Mutating a minibinder against a pentapeptide repeat protein

The target was a pentapeptide repeat protein from Bacteroidota.

Target sequence: MKKMNVDNLNAMIKSYQEDVKSDIDNLHISDYKFENIRFEYTGLRNNVFKNCIFKNIKFETVYFSKSVFRQCLFNNCEFESIDFGLFEVLFENVIFYKTNFYKTDVLSSSFINAHFIKCNFNYFDISGNILENCRIIDCDTSGLIFSPDAFAKNNFID

Starting binder: DETKEYMIERMKRNYKKMSPEMQAIYKKYIEKAEAVDNATEVVDVIFDLHRELIKKGFAKEALNAYFQ

Computed backbone of the complex, before any changes:
Amino acid sequence: MKKMNVDNLNAMIKSYQEDVKSDIDNLHISDYKFENIRFEYTGLRNNVFKNCIFKNIKFETVYFSKSVFRQCLFNNCEFESIDFGLFEVLFENVIFYKTNFYKTDVLSSSFINAHFIKCNFNYFDISGNILENCRIIDCDTSGLIFSPDAFAKNNFID
Amino acid sequence: DETKEYMIERMKRNYKKMSPEMQAIYKKYIEKAEAVDNATEVVDVIFDLHRELIKKGFAKEALNAYFQ
């Protein structure tokens, strides 16, 4: 596991935006703000993100397999992670704020104490996943699909 | 592996509706997916498939086939 400092992270993001898009896999990233980035056809796999902010990020055909997000904020982001782009991912203590989900496949993943606030779901099927202590507040849920069997998991949709 | 087989079945769902060029690409990646051991490896194969599709200009056609 490679732990990144701020200077290394800044250089990596600058390189990603200037060069041929390289995958960002197998890293431990803490206390970092990703801002105004378009990730496209990129692996973001087997990473640990702790206490990170993602602001104005577009994830277009991004593969997150086995990544863990703890204590993260997604602010004004877009997810278009088709064809199992979210597979075996853990979101724990995460806020999705003013974030849109387009054609996003999620499978074998966990959302633990995840809050979706002012989000739009154009197609987001979260059936086949674990949801526990989640809140969906002030969202357009017309495109949200979930299993009705999550009764004892303390989930609320406002 | 039930999840692996589900993923491979989804790769095949719209195969017959694809152009011959797109079918040849999908056939290659379906064979690769069948040869790996678990669902995580299948997802990596699917990712490689999408990279090849975009590189060869088939991204729009692939999306149409996927969401039919």
């Amino acid at each position: 596991m490679k732990k990144m400092n701020v200077d290394n992270l800044n250089a990596m993001i600058k390189s990603y935006q200037e060069d041929v898009k390289s995958d960002i896999d197998n890293l431990h990233i803490s206390d970092y703000k990703f801002e105004n980035i378009r990730f496209e056809y990129t692996g973001l796999r087997n990473n640990v993100f702790k206490n990170c902010i993602f602001k104005n990020i577009k994830f277009e055909t991004v593969y997150f397999s086995k990544s863990v997000f703890r204590q993260c904020l997604f602010n004004n982001c877009e997810f278009e992670s088709i064809d199992f782009g979210l597979f075996e991912v853990l979101f724990e203590n995460v806020i999705f704020y003013k974030t849109n989900f387009y054609k996003t496949d999620v499978l074998s993943s966990s959302f633990i104490n995840a809050h979706f606030i002012k989000c739009n779901f154009n197609y987001f099927d979260i059936s086949g996943n674990i949801l526990e202590n989640c809140r969906i507040i002030d969202c357009d849920t017309s495109g949200l699909i979930f299993s009705p069997d999550a009764f004892a998991k303390n989930n609320f949709i406002d | 592996d039930e999840t692996k087989e589900y993923m491979i079945e989804r790769m095949k769902r719209n195969y017959k509706k694809m152009s011959p060029e797109m079918q040849a690409i999908y056939k290659k990646y379906i064979e690769k997916a069948e040869a790996v051991d678990n669902a995580t490896e299948v997802v990596d194969v699917i990712f490689d498939l999408h990279r090849e599709l975009i590189k060869k200009g088939f991204a729009k056609e692939a999306l149409n086939a996927y969401f039919q």

All structures and binding outcomes here were computed, and none was measured.

The first variant changed binder alanine 39 to isoleucine and isoleucine 46 to threonine. Ala39 had touched target Phe87, and Ile46 target Asp83 and Phe84. The pair was predicted to leave the binder far less able to bind, with no reliable placement. Crowding at 39 or lost hydrophobic surface at 46 could have been responsible.

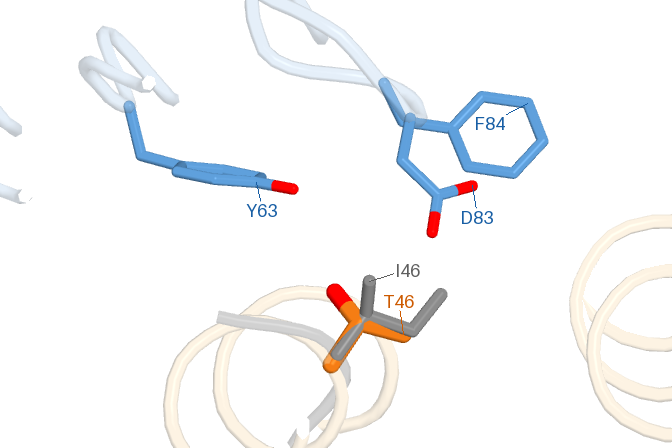
Isoleucine 46 to threonine, overlaid on the earlier pose near Tyr63, Asp83 and Phe84, with the old side chain gray, the new orange and target residues blue. The close-ups each come from a single predicted structure, whose polar contacts are dashed; the text counts only contacts that most of the models share.

Next, binder methionine 7, against target Phe84 and Phe87, went to phenylalanine, and aspartate 44, salt-bridged to target Arg45, to proline. The predicted consequence was greatly weakened binding. No dependable complex emerged. Proline removes the charge and may have distorted the third helix, though the mutations were not separated.

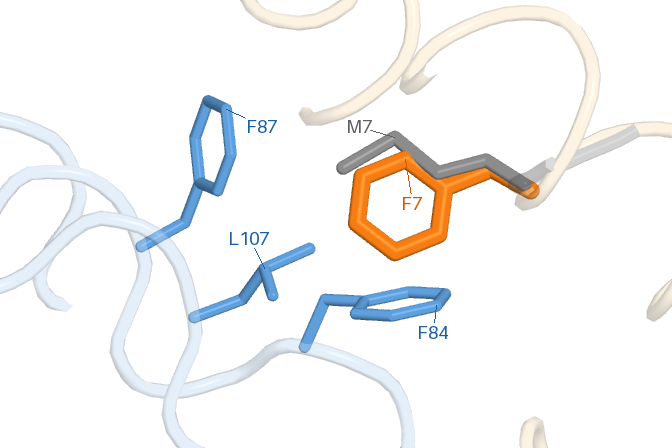
Methionine 7 to phenylalanine, overlaid on the earlier pose near target Phe84 and Phe87.

Binder tyrosine 6, which lay against target Phe84, was changed to tryptophan. The computed effect was unfavorable. Trp6 still met Phe84 and binder Tyr66 gained target Ile82, but binder Thr3 lost Phe87 and His50 lost its packing on Asp83. The larger ring may have shifted the binder.

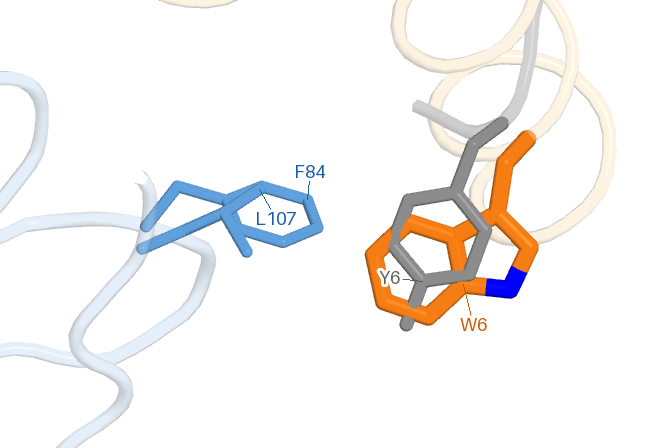
Tyrosine 6 to tryptophan beside target Phe84 and Leu107.

Binder alanine 39, beside target Phe87, was mutated to leucine, together with threonine 40 to isoleucine. Thr40 had touched target Lys66 and hydrogen-bonded to Glu88. The model suggested that this variant probably bound much less strongly. Its position was unresolved; added bulk or the missing hydroxyl could explain the loss.

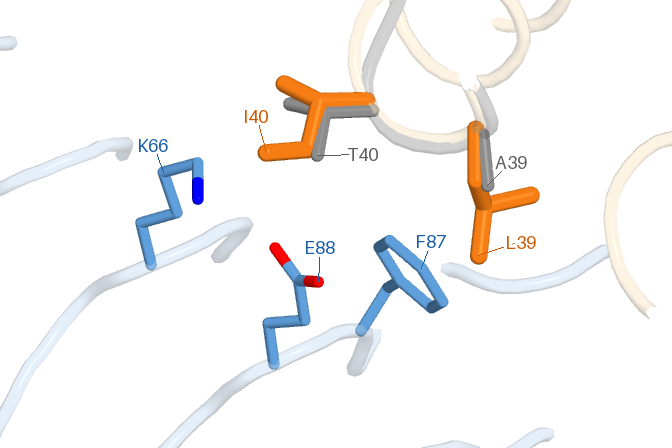
Alanine 39 to leucine and threonine 40 to isoleucine, overlaid on the earlier pose near target Lys66, Phe87 and Glu88.

Binder valine 43 to isoleucine was combined with phenylalanine 47 to glutamine. Val43 had contacted target Tyr63 and Phe87, while Phe47 covered Tyr41, Thr42, Gly43, Arg45 and Tyr63. The prediction classed the pair as affinity-reducing. No trustworthy arrangement was found, and either mutation might have disturbed the packing around target Tyr63.

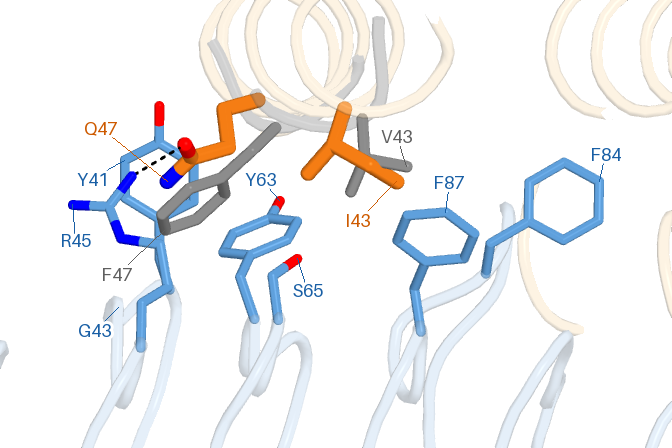
Valine 43 to isoleucine and phenylalanine 47 to glutamine near target Tyr41, Arg45, Tyr63 and Phe87.

Binder phenylalanine 47 was then changed alone, to isoleucine, on that same patch. Predicted affinity stood far below that of the current lead, still the starting design. The variant could not be placed reliably, suggesting that a branched hydrophobic group could not replace the flat ring.

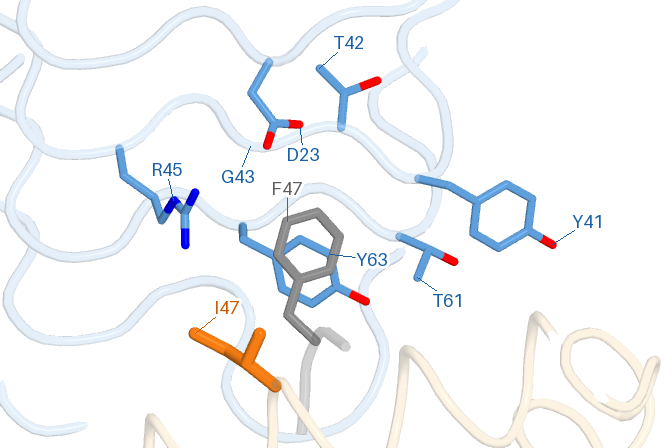
Phenylalanine 47 to isoleucine near target Tyr41, Arg45 and Tyr63.

Binder phenylalanine 47 to aspartate put a negative charge where the ring had touched target Arg45. This variant was expected to be much less able to bind. No credible complex formed in the model. Any attraction to the arginine apparently could not repay the lost packing against the target's tyrosines.

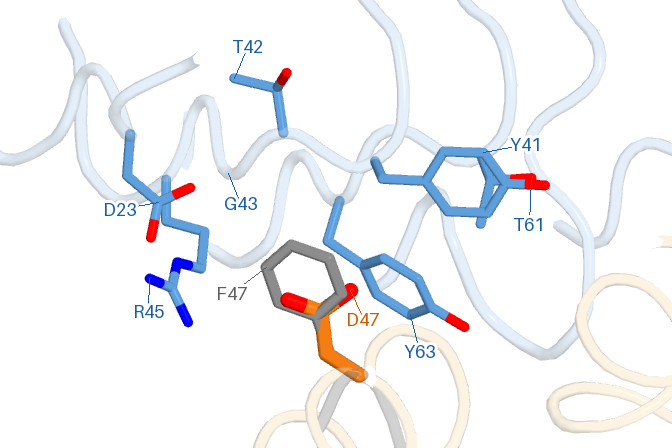
Phenylalanine 47 to aspartate, overlaid on the earlier pose near target Tyr41, Arg45 and Tyr63.

Binder phenylalanine 67, a loop residue against target Ile82 and Lys103, was mutated to tyrosine. The modelled consequence was preserved binding, and the lead was unchanged. Tyr67 only grazed target Glu80 and Lys103, so the original packing seemed to contribute little.

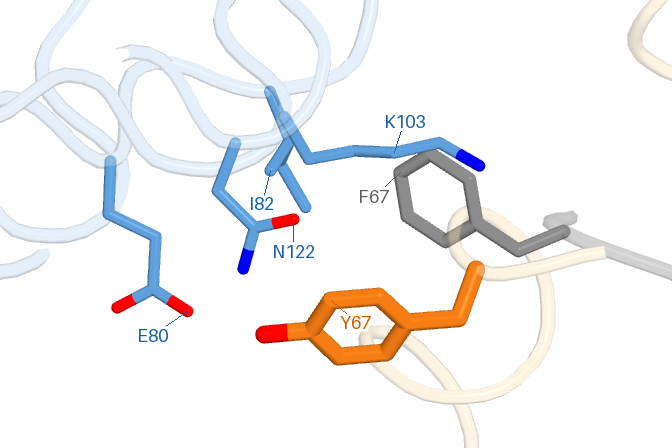
Phenylalanine 67 to tyrosine near target Glu80, Ile82 and Lys103.

Binder aspartate 44, the partner of target Arg45, was changed to tyrosine. The computed verdict was strongly unfavorable, and the binding geometry was uncertain. Like proline, tyrosine cannot form the salt bridge, which suggested that the negative charge mattered.

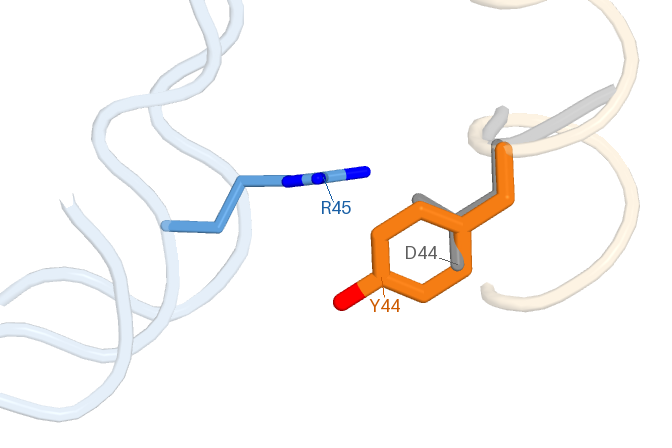
Aspartate 44 to tyrosine, overlaid on the earlier pose near target Arg45.

Binder valine 43 to isoleucine was tried alone at its site against target Tyr63 and Phe87. By prediction, it probably bound far less strongly. Without a dependable complex, a tight fit intolerant of an extra carbon was only an inference. The milder loss when it accompanied Gln47 remained unexplained.

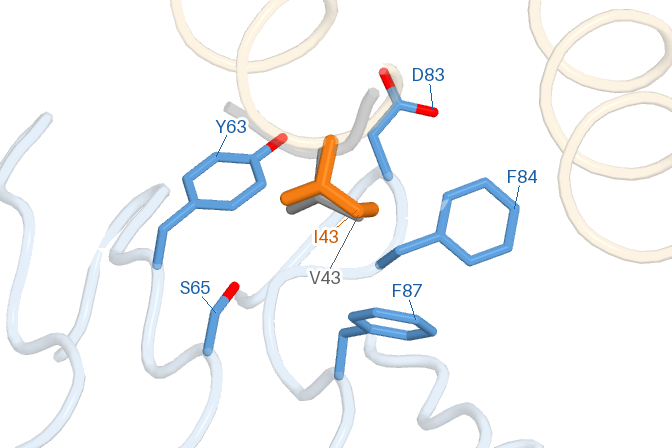
Valine 43 to isoleucine near target Tyr63, Phe84 and Phe87.

Binder leucine 63, on the fourth helix against target Ile82, was changed to lysine. The mutation was classed as affinity-enhancing in the prediction, and the variant became the current lead. Lys63 formed salt bridges with target Glu60 and Glu80 and packed against Glu80, while binder Tyr66 picked up Ile82. A long, positive side chain likely suited these acidic strand residues better than leucine did.

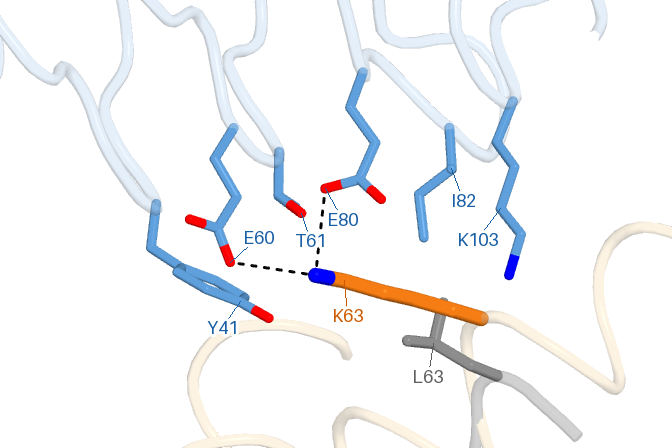
Leucine 63 to lysine near target Glu60, Glu80 and Ile82.

On this lead, binder valine 43, against target Tyr63 and Phe87, went to phenylalanine, and histidine 50 to valine. His50 had touched target Thr61, Ile82 and Asp83, hydrogen-bonding to the aspartate. Computed affinity fell far below the lead's, with no convincing placement. Crowding at 43 and loss of the hydrogen bond were both plausible causes.

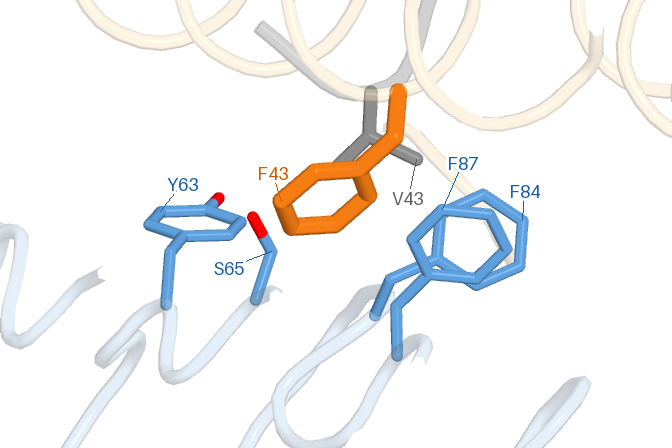
Valine 43 to phenylalanine near target Tyr63, Phe84 and Phe87.

Binder phenylalanine 47 to isoleucine was repeated with Lys63 present, the ring still covering its patch around target Tyr41 and Tyr63. The variant was predicted to be far less able to bind. Ile47 kept only target Arg45 and Tyr63. Binder Ile46 gained Tyr63 and Ala59 gained Tyr41, but Val43 lost Tyr63 and Arg10 lost its salt bridge to Asp83. The smaller side chain seemed to unsettle the wider interface.

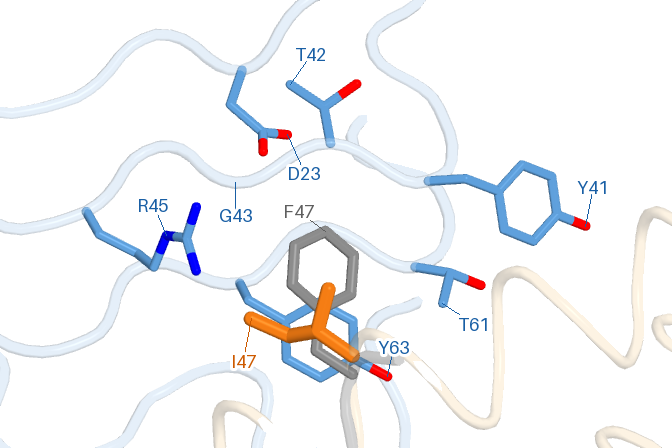
Phenylalanine 47 to isoleucine near target Tyr41, Thr42, Gly43, Arg45 and Tyr63.

Binder methionine 7 to tyrosine was paired with valine 43 to alanine. Both original residues had touched target Phe87, with Met7 also on Phe84 and Val43 on Tyr63. The expected consequence was severely weakened binding. The complex was poorly defined; a rigid ring at 7 or a cavity at 43 may have spoiled the fit.

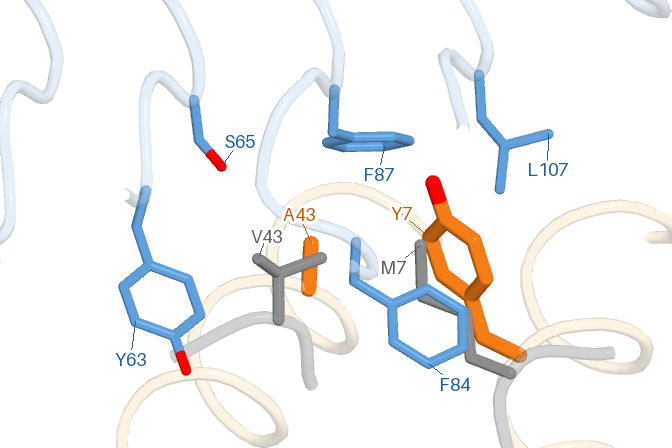
Methionine 7 to tyrosine and valine 43 to alanine near target Tyr63, Phe84 and Phe87.

Binder isoleucine 54, against target Tyr41, went to phenylalanine, and phenylalanine 67, against target Ile82, Lys103 and Tyr123, to glycine. The computed effect was favorable, and both mutations entered the current lead. Phe54 kept the Tyr41 contact, while Gly67 merely brushed Lys103 and Tyr123. Binder Lys63 gained a backbone hydrogen bond with target Lys103, and His50 lost Thr61. Aromatic packing or a freer tail might have helped, but neither mutation was tested alone.

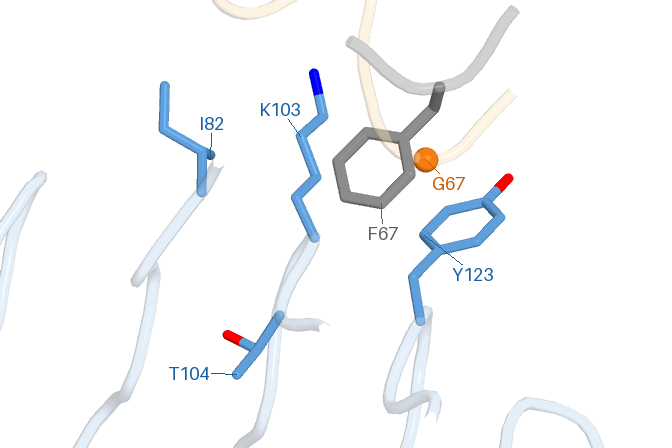
Phenylalanine 67 to glycine near target Ile82, Lys103 and Tyr123.

Binder tyrosine 6, now touching target Phe84 and Leu107, was changed to isoleucine, and histidine 50, on target Ile82 and Asp83, to methionine. In the model this variant probably bound much less strongly, and it had no reliable placement. Losing either the ring at 6 or the hydrogen bond to Asp83 could have been the cause.

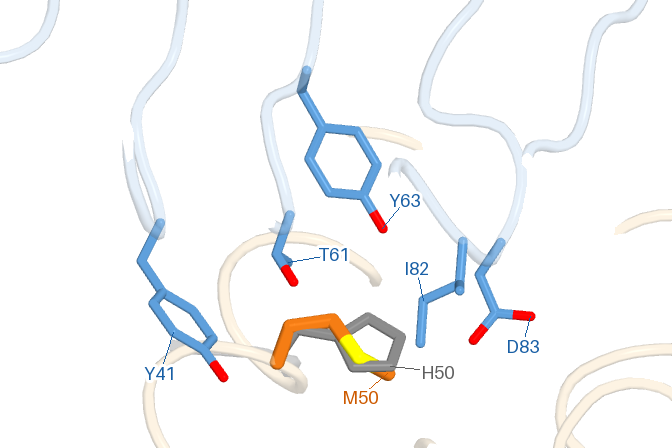
Histidine 50 to methionine near target Thr61, Ile82 and Asp83.

Binder alanine 39, beside target Phe87, went to valine, and phenylalanine 47, on its broad patch, to tryptophan. The predicted classification was strongly affinity-reducing. Val39 still touched Phe87, and Trp47 kept Tyr41, Thr42 and Tyr63 but not Gly43 or Arg45. Binder His50 gained target Thr61 and Ala59 gained Tyr41, whereas Thr3 and Met7 lost Phe87 and Thr40 lost Lys66. Bulk at either site may have tilted the binder.

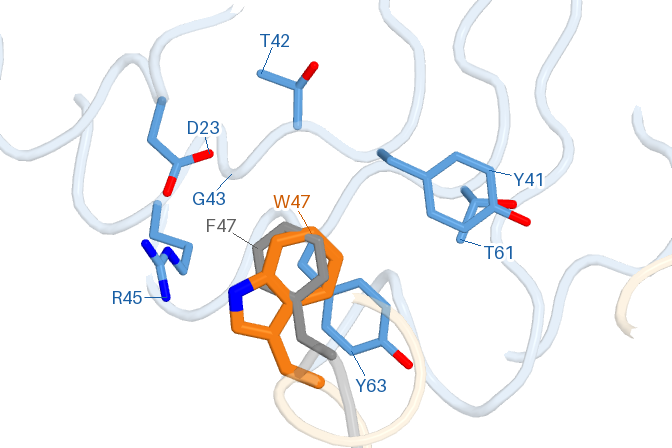
Phenylalanine 47 to tryptophan near target Tyr41, Thr42, Arg45 and Tyr63.

Binder tyrosine 66 to alanine was combined with glycine 67 to tyrosine. Tyr66 had contacted target Ile82 and hydrogen-bonded to Asp83, while Gly67 skimmed Lys103 and Tyr123. Predicted affinity stood level with the lead, which was retained. Ala66 scarcely reached Asp83, but Tyr67 packed against Ile82 and Lys103 and hydrogen-bonded to the Lys103 backbone; binder Lys63 lost its own bond to that residue. One tyrosine may have compensated for the other.

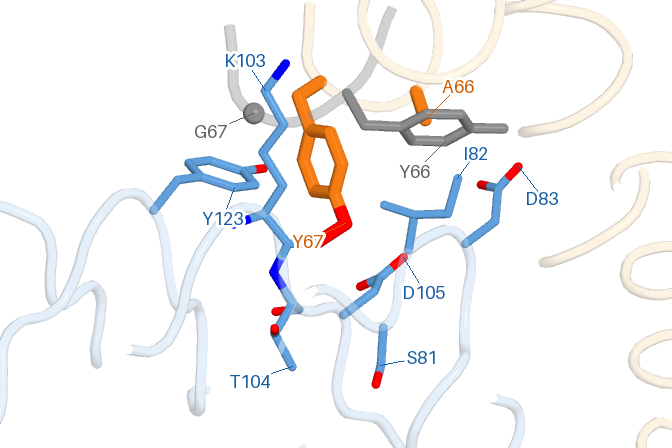
Tyrosine 66 to alanine and glycine 67 to tyrosine near target Ile82, Asp83 and Lys103.

Binder methionine 18, a loop residue with no lasting target contact, went to glycine, and glycine 67, lightly touching target Lys103 and Tyr123, to tyrosine. The variant was predicted to be about as able to bind, and the lead stayed. Gly18 remained uninvolved. Tyr67 hydrogen-bonded to target Glu80 and touched Ile82, Tyr102 and Lys103, but binder His50 lost Ile82, and Lys63 lost its Glu80 packing and Lys103 bond. Gains and losses apparently balanced.

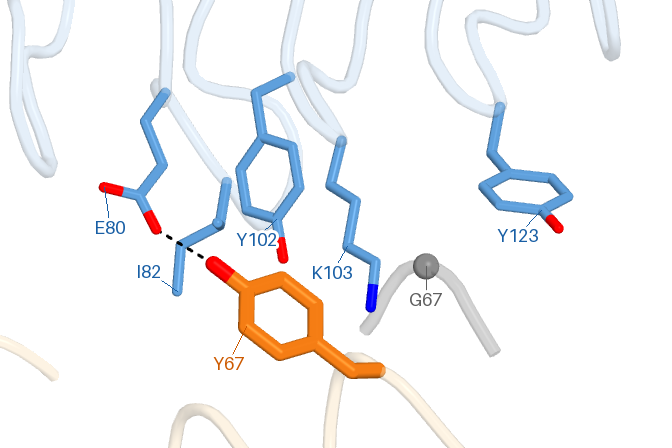
Glycine 67 to tyrosine near target Glu80, Ile82, Tyr102 and Lys103.

The best design carried leucine 63 to lysine, isoleucine 54 to phenylalanine and phenylalanine 67 to glycine. It was predicted to bind far better than the start, with a confidently modelled interface.

Final binder: DETKEYMIERMKRNYKKMSPEMQAIYKKYIEKAEAVDNATEVVDVIFDLHRELFKKGFAKEAKNAYGQ

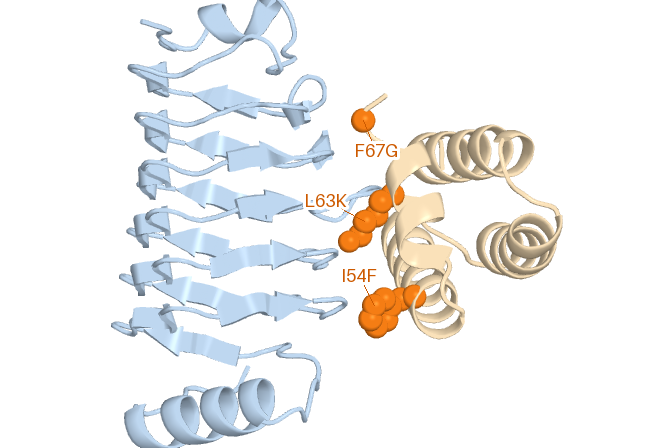
The final complex, with the target pale blue, the binder pale orange and the mutated side chains as orange spheres.

The predictions favored a closely fitted hydrophobic center. Binder Phe47 covered the patch around target Tyr41 and Tyr63, and Val43 sat against Tyr63 and Phe87; every variant replacing either fared worse. Tyr6, Met7, Ile46 and a small Ala39 covered target Phe84 and Phe87, although only Tyr6 among these was changed alone.

Around that center, the predictions favored complementary charges: binder Asp44 for target Arg45, and lysine at 63 for Glu60 and Glu80. The best design also kept binder Arg10 with target Asp83 and Asp105, Arg51 with Asp23, and hydrogen bonds from Thr40 to Glu88 and His50 to Asp83. Phenylalanine at 54 was compatible with target Tyr41, and position 67 tolerated glycine or an aromatic ring. The changes to avoid were resizing the central side chains and removing their polar neighbors' charges or hydrogen-bonding groups.